The site on this target, 2-amino-4-hydroxy-6-hydroxymethyldihydropteridine pyrophosphokinase from Bacteroidales, poses a mixed chemical problem. A helix and a neighboring strand present greasy side chains among charged and polar ones, along with exposed backbone. A binder has to cover the former without stranding the latter.

Target sequence: MAIVYLSLGSNLGDRHSLLSAALEMLQTRVGRLLTLSRFYETEPWGFESPHPFLNAVVALRSELKPQDILHITQAIERELGRTQKSNGGVYHDRPIDIDILLHSVYPKVQSPELELPHPQMWQRDFVRMPLSDVAPWLHPEAPTPNL

Starting minibinder, 71 residues: SKARVLANLKPVVKAVSAKNDKEYNKILDEWIKKVKNKKLRALVKKIRAEGEIEYLPKYAPKLFELIMEDL

Co-folded model of the target and the binder:
Amino acid sequence: MAIVYLSLGSNLGDRHSLLSAALEMLQTRVGRLLTLSRFYETEPWGFESPHPFLNAVVALRSELKPQDILHITQAIERELGRTQKSNGGVYHDRPIDIDILLHSVYPKVQSPELELPHPQMWQRDFVRMPLSDVAPWLHPEAPTPNL
Amino acid sequence: SKARVLANLKPVVKAVSAKNDKEYNKILDEWIKKVKNKKLRALVKKIRAEGEIEYLPKYAPKLFELIMEDL
């Protein structure tokens, strides 16, 4: 059984209902929910939008390997964001984003579609802040226990 | 049922999204009025009595356990 940390984000539609649906789907398909950070309202990263994100980190207990989790999270994103009405939508609002941050059994993954630890997890406030709520000992500036 | 699970996940998501303890406590007060599971309601009342959003993550495992009993 692994501890898996996922980043969740939503900036379109009923953000609270969409995040609730994502949590239910993650419990059903990925593993048991252990804890959830506070949600942080943040500005969109990498594009212009008047719609702020709600971002959080969730911890799960899972028997799944990282690649299997990625398949499931991608399916959840499609199911909750399947209104593909924009034809040119490289940079637009997203109902749900789910990123894998860490996997306790497979702590280092390097593949074309997945890198663990997530390379941005301490560089982006919308990940760093909620991750610190649920796993503060992972922060690079955390105090060493032997001092 | 899935519908009841979602109805109880939404207040959790709203509570962790609150910007301050006042908004957080208002959300919990409204949730207490609507929650039907007695064990869940008792836990939400305990959380409300502490009234500080920063402690919500400590209760998250038990909240999820009770909410998911309806699946």
């Amino acid at each position: 059984m692994a501890i898996v940390y996922l980043s969740l984000g939503s900036n379109l539609g009923d953000r609270h209902s969409l995040l609730s649906a994502a949590l239910e789907m993650l419990q059903t398909r990925v593993g048991r929910l252990l804890t959830l950070s506070r949600f942080y309202e943040t500005e969109p990263w990498g594009f212009e939008s008047p719609h702020p994100f709600l971002n959080a980190v969730v911890a799960l207990r899972s028997e799944l390997k990282p690649q299997d989790i990625l398949h499931i999270t991608q399916a959840i994103e499609r199911e909750l964001g399947r209104t593909q009405k924009s034809n040119g939508g490289v940079y637009h609002d997203r109902p749900i984003d789910i990123d894998i941050l860490l996997h306790s059994v497979y702590p280092k993954v390097q593949s074309p579609e997945l890198e663990l630890p997530h390379p941005q997890m301490w560089q982006r406030d919308f990940v760093r802040m909620p991750l610190s709520d649920v796993a503060p000992w992972l922060h690079p500036e955390a105090p060493t226990p032997n001092l | 049922s899935k519908a009841r699970v979602l109805a109880n996940l939404k207040p959790v998501v709203k509570a962790v999204s609150a910007k301050n303890d006042k908004e957080y406590n208002k959300i919990l007060d409204e949730w207490i009025k609507k929650v039907k599971n007695k064990k869940l309601r008792a836990l939400v009342k305990k959380i409300r009595a502490e009234g500080e959003i920063e402690y919500l993550p400590k209760y998250a495992p038990k909240l999820f356990e009770l909410i998911m009993e309806d699946l």

The structures and binding effects are all model predictions, and experiments might show otherwise.

The binder docks mainly through helices 1 and 4. Substitutions are always in the binder, and each variant is compared with its parent, the best design so far.

## Variant 1: A60G/F64M

In helix 4, Ala60 rests on target Thr35, and Phe64 covers the stretch from Leu33 to Leu36. Predicted affinity decreases, and no reliable pose emerges. Losing the ring may weaken packing, and glycine may loosen the helix, but their effects cannot be separated.

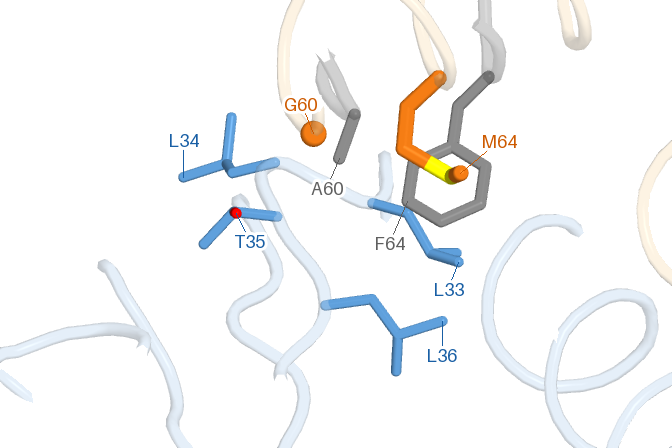
A60G/F64M by target Leu33 to Leu36, with old side chains gray, new ones orange and target residues blue. In every panel, a dashed line is a polar contact in that particular model; the description keeps to bonds found in a majority of the models.

## Variant 2: M68F

Met68, near the end of helix 4, touches target Gln27. The substitution is predicted to be strongly beneficial, and this variant becomes the parent. Phe68 keeps Gln27 and adds Glu24 and Leu33, so the broad, rigid ring probably bridges the target's helix and strand better than methionine. Elsewhere, binder Ala18 gains a backbone hydrogen bond to target Arg38, while binder Ser17 loses its bond to His16.

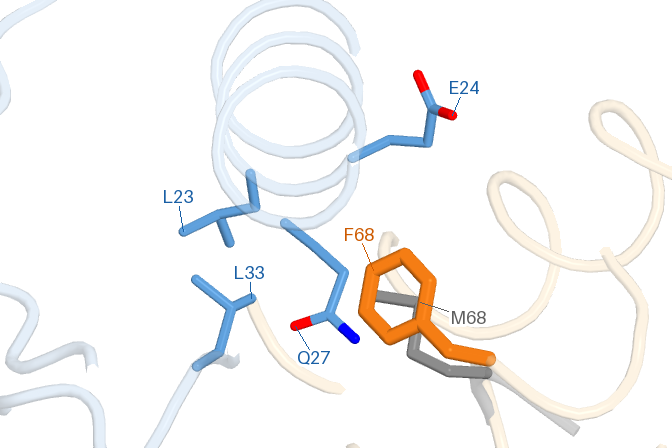
M68F with target Leu23, Glu24, Gln27 and Leu33.

## Variant 3: S17L/P57N

Binder Ser17, in helix 1, grazes target His16 and Phe39; Pro57, in helix 4, grazes Thr35. Predicted affinity falls. Leu17 does pack against Phe39 and Leu54, but Asn57 makes only glancing contacts, and binder Lys10 loses its salt bridge to target Asp14. The added packing may not repay the disturbance.

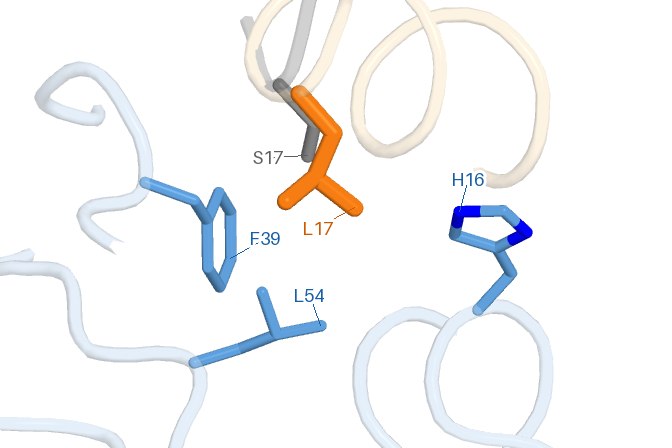
S17L with target His16, Phe39 and Leu54.

## Variant 4: K2P

Lys2, at the start of helix 1, lies against target Glu24. Proline here is predicted to be strongly deleterious. It makes no lasting target contact, suggesting that lysine's reach and positive charge matter beside this carboxylate.

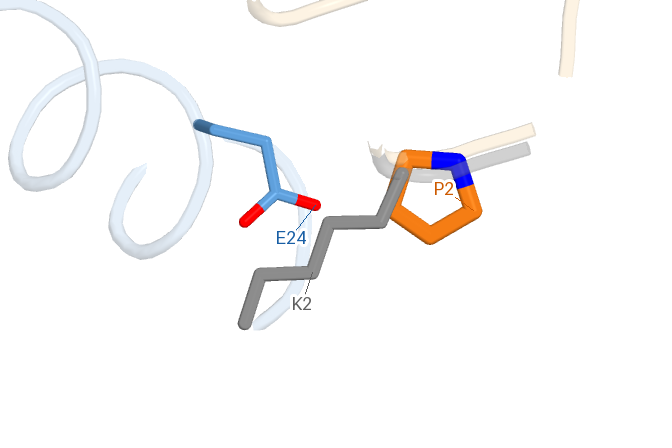
K2P with target Glu24.

## Variant 5: K2E/L6K

Lys2 and Leu6, a turn apart, both lean on target Glu24. Predicted affinity drops sharply, leaving the pose uncertain. Glu2 could repel Glu24, and Lys6 gives up leucine's nonpolar surface; either might be responsible.

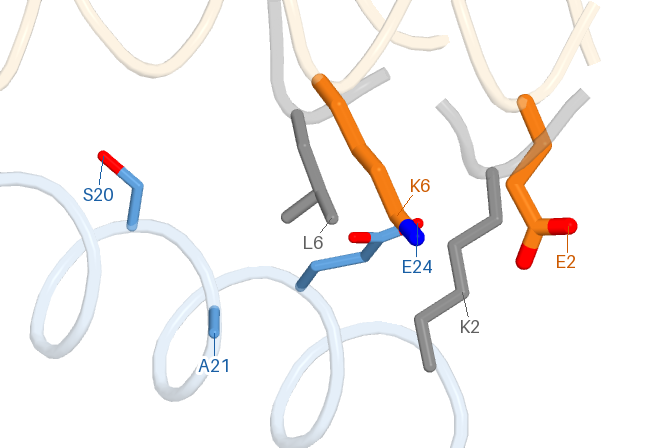
K2E/L6K with target Ser20, Ala21 and Glu24.

## Variant 6: L9N

Leu9, in helix 1, sits against Ser20, Leu23 and Glu24 of the target helix. The result is a large decrease in predicted affinity, with no dependable docking. Asparagine probably brings an unsatisfied amide into a spot suited to hydrocarbon.

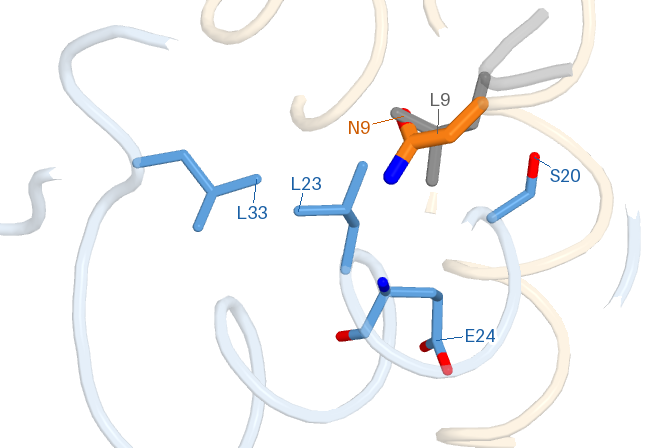
L9N, overlaid on the parent's pose, with target Ser20, Leu23, Glu24 and Leu33.

## Variant 7: V5Y/P57V

Val5, in helix 1, only brushes target Glu24, as Pro57 does Thr35. The pair is predicted to be highly deleterious. Tyr5 reaches Gln27 and Arg32 and hydrogen-bonds to the Leu33 backbone, while Val57 meets Arg38 and Asp133. However, binder Leu9 leaves target Ser20 and Glu24, and the Lys10 salt bridge breaks. The new contacts seem to come at the price of shifting helix 1.

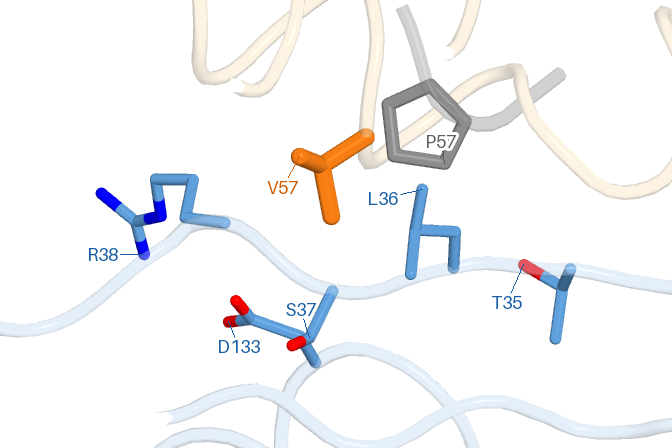
P57V with target Thr35 to Arg38 and Asp133.

## Variant 8: V13H

Val13, in helix 1, nestles among target His16, Leu19, Ser20 and Phe39. Predicted affinity decreases steeply, and the binder cannot be placed reliably. An imidazole is probably too large and polar for this niche.

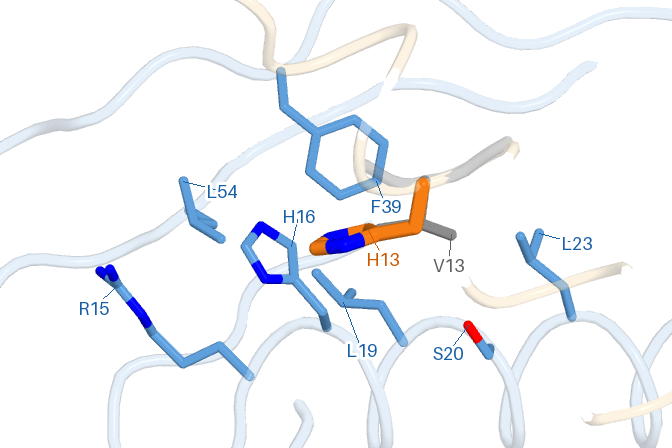
V13H, overlaid on the parent's pose, with target residues including His16, Leu19, Ser20 and Phe39.

## Variant 9: V16I/S17N

Val16 contacts target Arg38 and Phe39, sharing a backbone hydrogen bond with the latter; binder Ser17 skims His16 and Phe39. Though modest chemically, the changes are predicted to be very deleterious. Without a credible pose, the contacts offer no explanation.

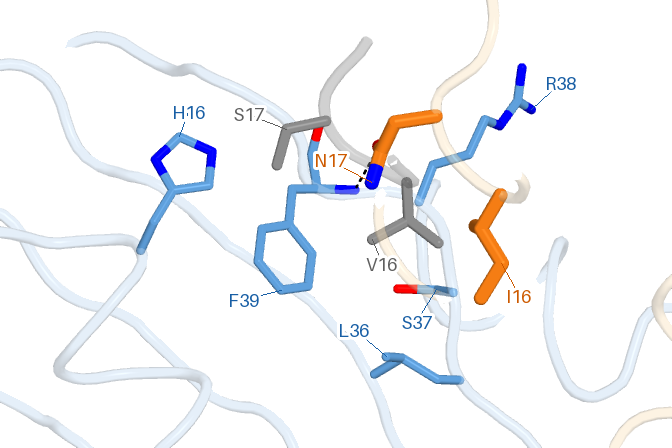
V16I/S17N with target His16 and Leu36 to Phe39.

## Variant 10: N37S/D70L

Binder Asn37 lies in a loop and Asp70 at the end of helix 4, neither in steady contact with the target. Predicted affinity increases, and both substitutions pass into the parent. The new residues also stay clear of the target, so contacts do not explain the gain; an effect on the binder's own fold is possible.

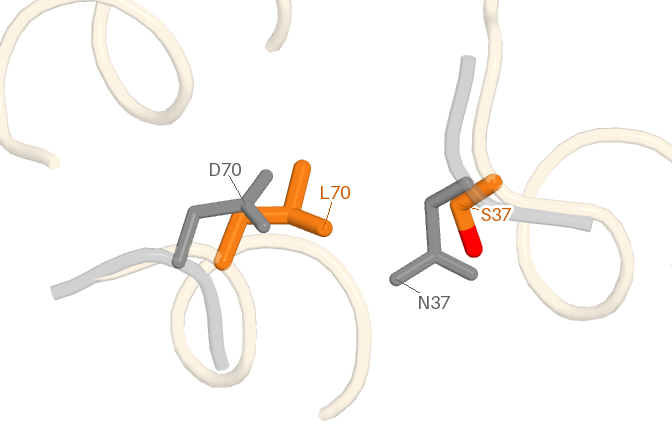
N37S/D70L, with no target residue near enough to draw.

## Variant 11: S17K/F64W

Binder Ser17 lightly touches target His16, Phe39 and Leu54, while Phe64 spans Leu33 to Leu36. Predicted affinity falls a long way, and no pose is trustworthy. The indole may be too bulky for the strand, though Lys17 could equally be at fault.

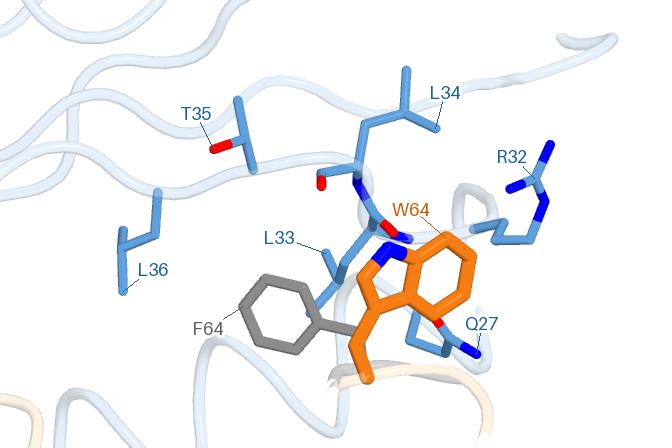
F64W, overlaid on the parent's pose, with target Gln27 and Arg32 to Leu36.

## Variant 12: K10N/F64T

Lys10, in helix 1, forms a salt bridge with target Asp14, lies along His16, and hydrogen-bonds to the target's Ser17 and Ser20. Phe64 covers the strand. Replacing both is predicted to be severely deleterious, with docking unresolved. Asparagine lacks lysine's charge and reach, and threonine offers little surface, so both helices plausibly lose a hold.

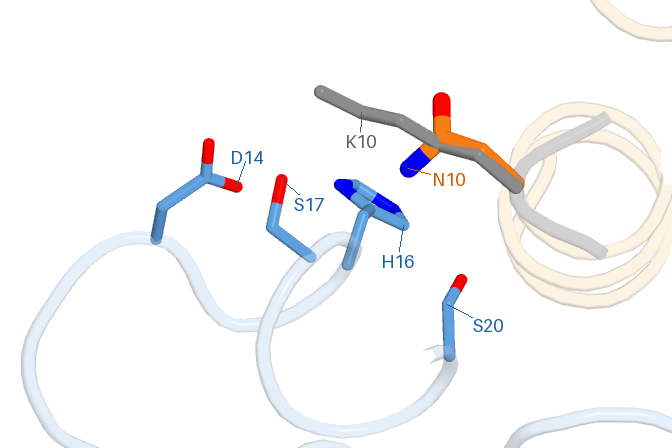
K10N with target Asp14, His16, Ser17 and Ser20.

## Variant 13: L9V/F68V

Leu9 meets target Ser20, Leu23 and Glu24; Phe68 meets Glu24, Gln27 and Leu33. Predicted affinity decreases greatly, and no convincing complex forms. Valine is still nonpolar, but may be too short at either position, and it suits helices less well.

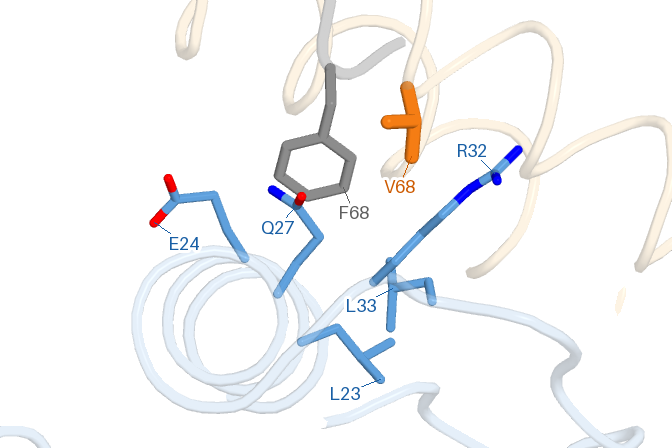
F68V with target Leu23, Glu24, Gln27, Arg32 and Leu33.

## Variant 14: K14H/K19Y

Lys14 rests on target His16, and Lys19, in the loop after helix 1, grazes Arg38. Together the substitutions are predicted to be strongly deleterious, and the pose is in doubt. The old contacts are too sparse to explain such a loss.

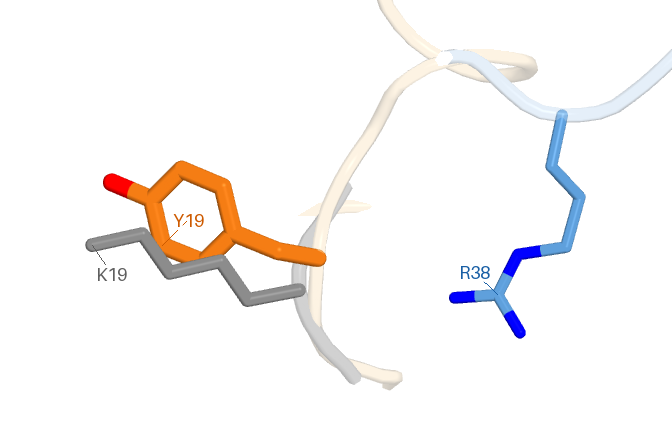
K19Y, overlaid on the parent's pose, with target Arg38.

## Variant 15: L9N/K10H

Leu9 packs against the target helix, and Lys10 ties into Asp14 and the nearby serines. Predicted affinity plunges, with no secure pose. L9N did much the same alone in an earlier parent, so this says little about His10.

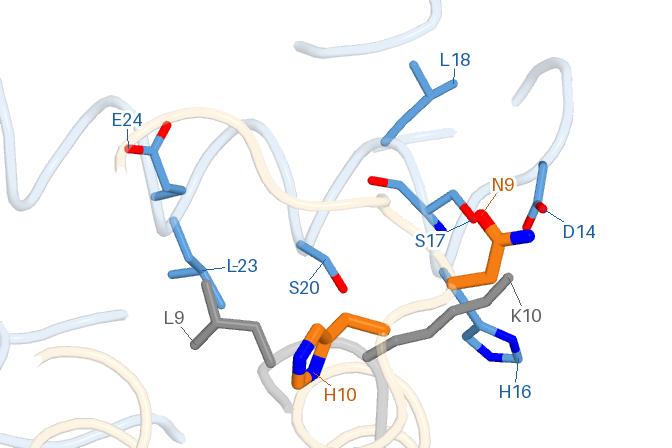
L9N/K10H, overlaid on the parent's pose, with target residues including Asp14, His16, Ser20 and Leu23.

## Variant 16: K14T/V16L

Lys14 lies on target His16, and Val16 on Arg38 and Phe39. Predicted affinity increases greatly, making this the new parent. Thr14 retains the His16 contact, while Leu16 keeps the backbone bond to Phe39 and extends to target Leu36 and Ser37. Binder Ser17 regains its hydrogen bond to His16, and Ala18 loses its bond to Arg38. Leucine, branching farther from the backbone than valine or isoleucine, may fit better, but Thr14 could share the credit.

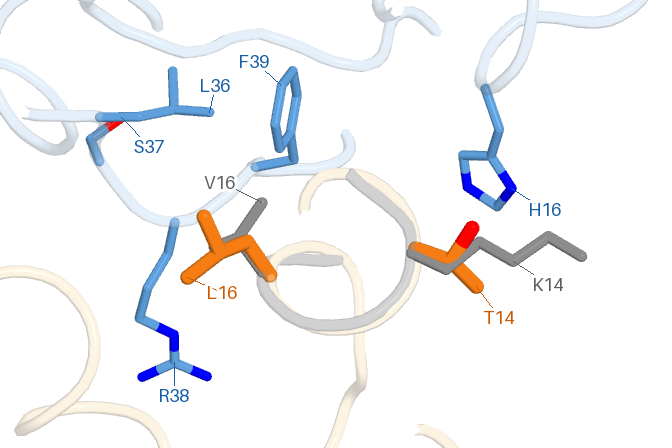
K14T/V16L with target His16 and Leu36 to Phe39.

## Variant 17: P61E

Pro61, in helix 4, just reaches target Leu34. The substitution is predicted to be neutral and is not kept. Glu61 forms a salt bridge with Arg32, and both packs against Leu34 and makes a backbone hydrogen bond with it. The cost of desolvating these polar groups may cancel the gain.

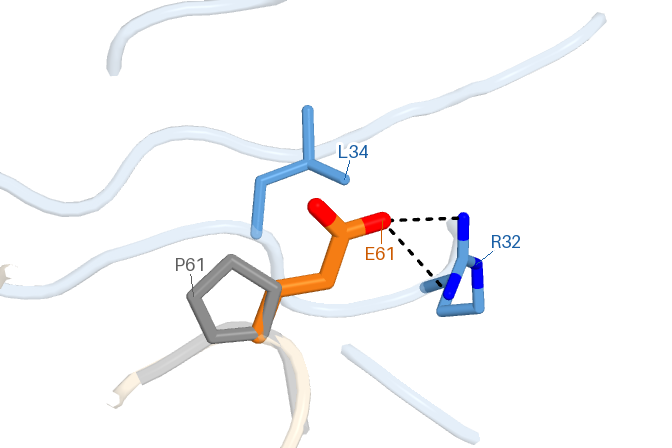
P61E with target Arg32 and Leu34.

## What the target wants

The best design is variant 16, carrying K14T/V16L/N37S/M68F/D70L. Its interface is modelled with confidence, and its predicted affinity is far above that of the starting design.

Final sequence: SKARVLANLKPVVTALSAKNDKEYNKILDEWIKKVKSKKLRALVKKIRAEGEIEYLPKYAPKLFELIFELL

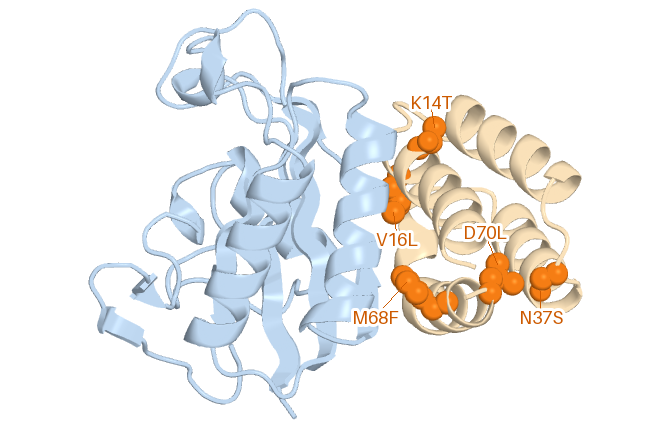
The final complex, target pale blue and binder pale orange, with side chains that differ from the start as orange spheres.

The predictions favor a nonpolar face on helix 1: leucine at 9 against the target helix, compact valine at 13 between target Leu19 and Phe39, and leucine at 16 along Leu36 to Phe39, its backbone bonded to Phe39. Binder Thr14 and Ser17 flank target His16, while Lys2 and Lys10 face the acidic Glu24 and Asp14.

On helix 4, they favor phenylalanine at 68, bridging target Gln27 and Leu33, and at 64, covering the strand, although 64 is only ever changed alongside another position.

They argue against polar groups at 9 and 13, removing the lysines at 2 and 10, and bulky additions that displace helix 1. Extra contacts, even a salt bridge, need not raise predicted affinity.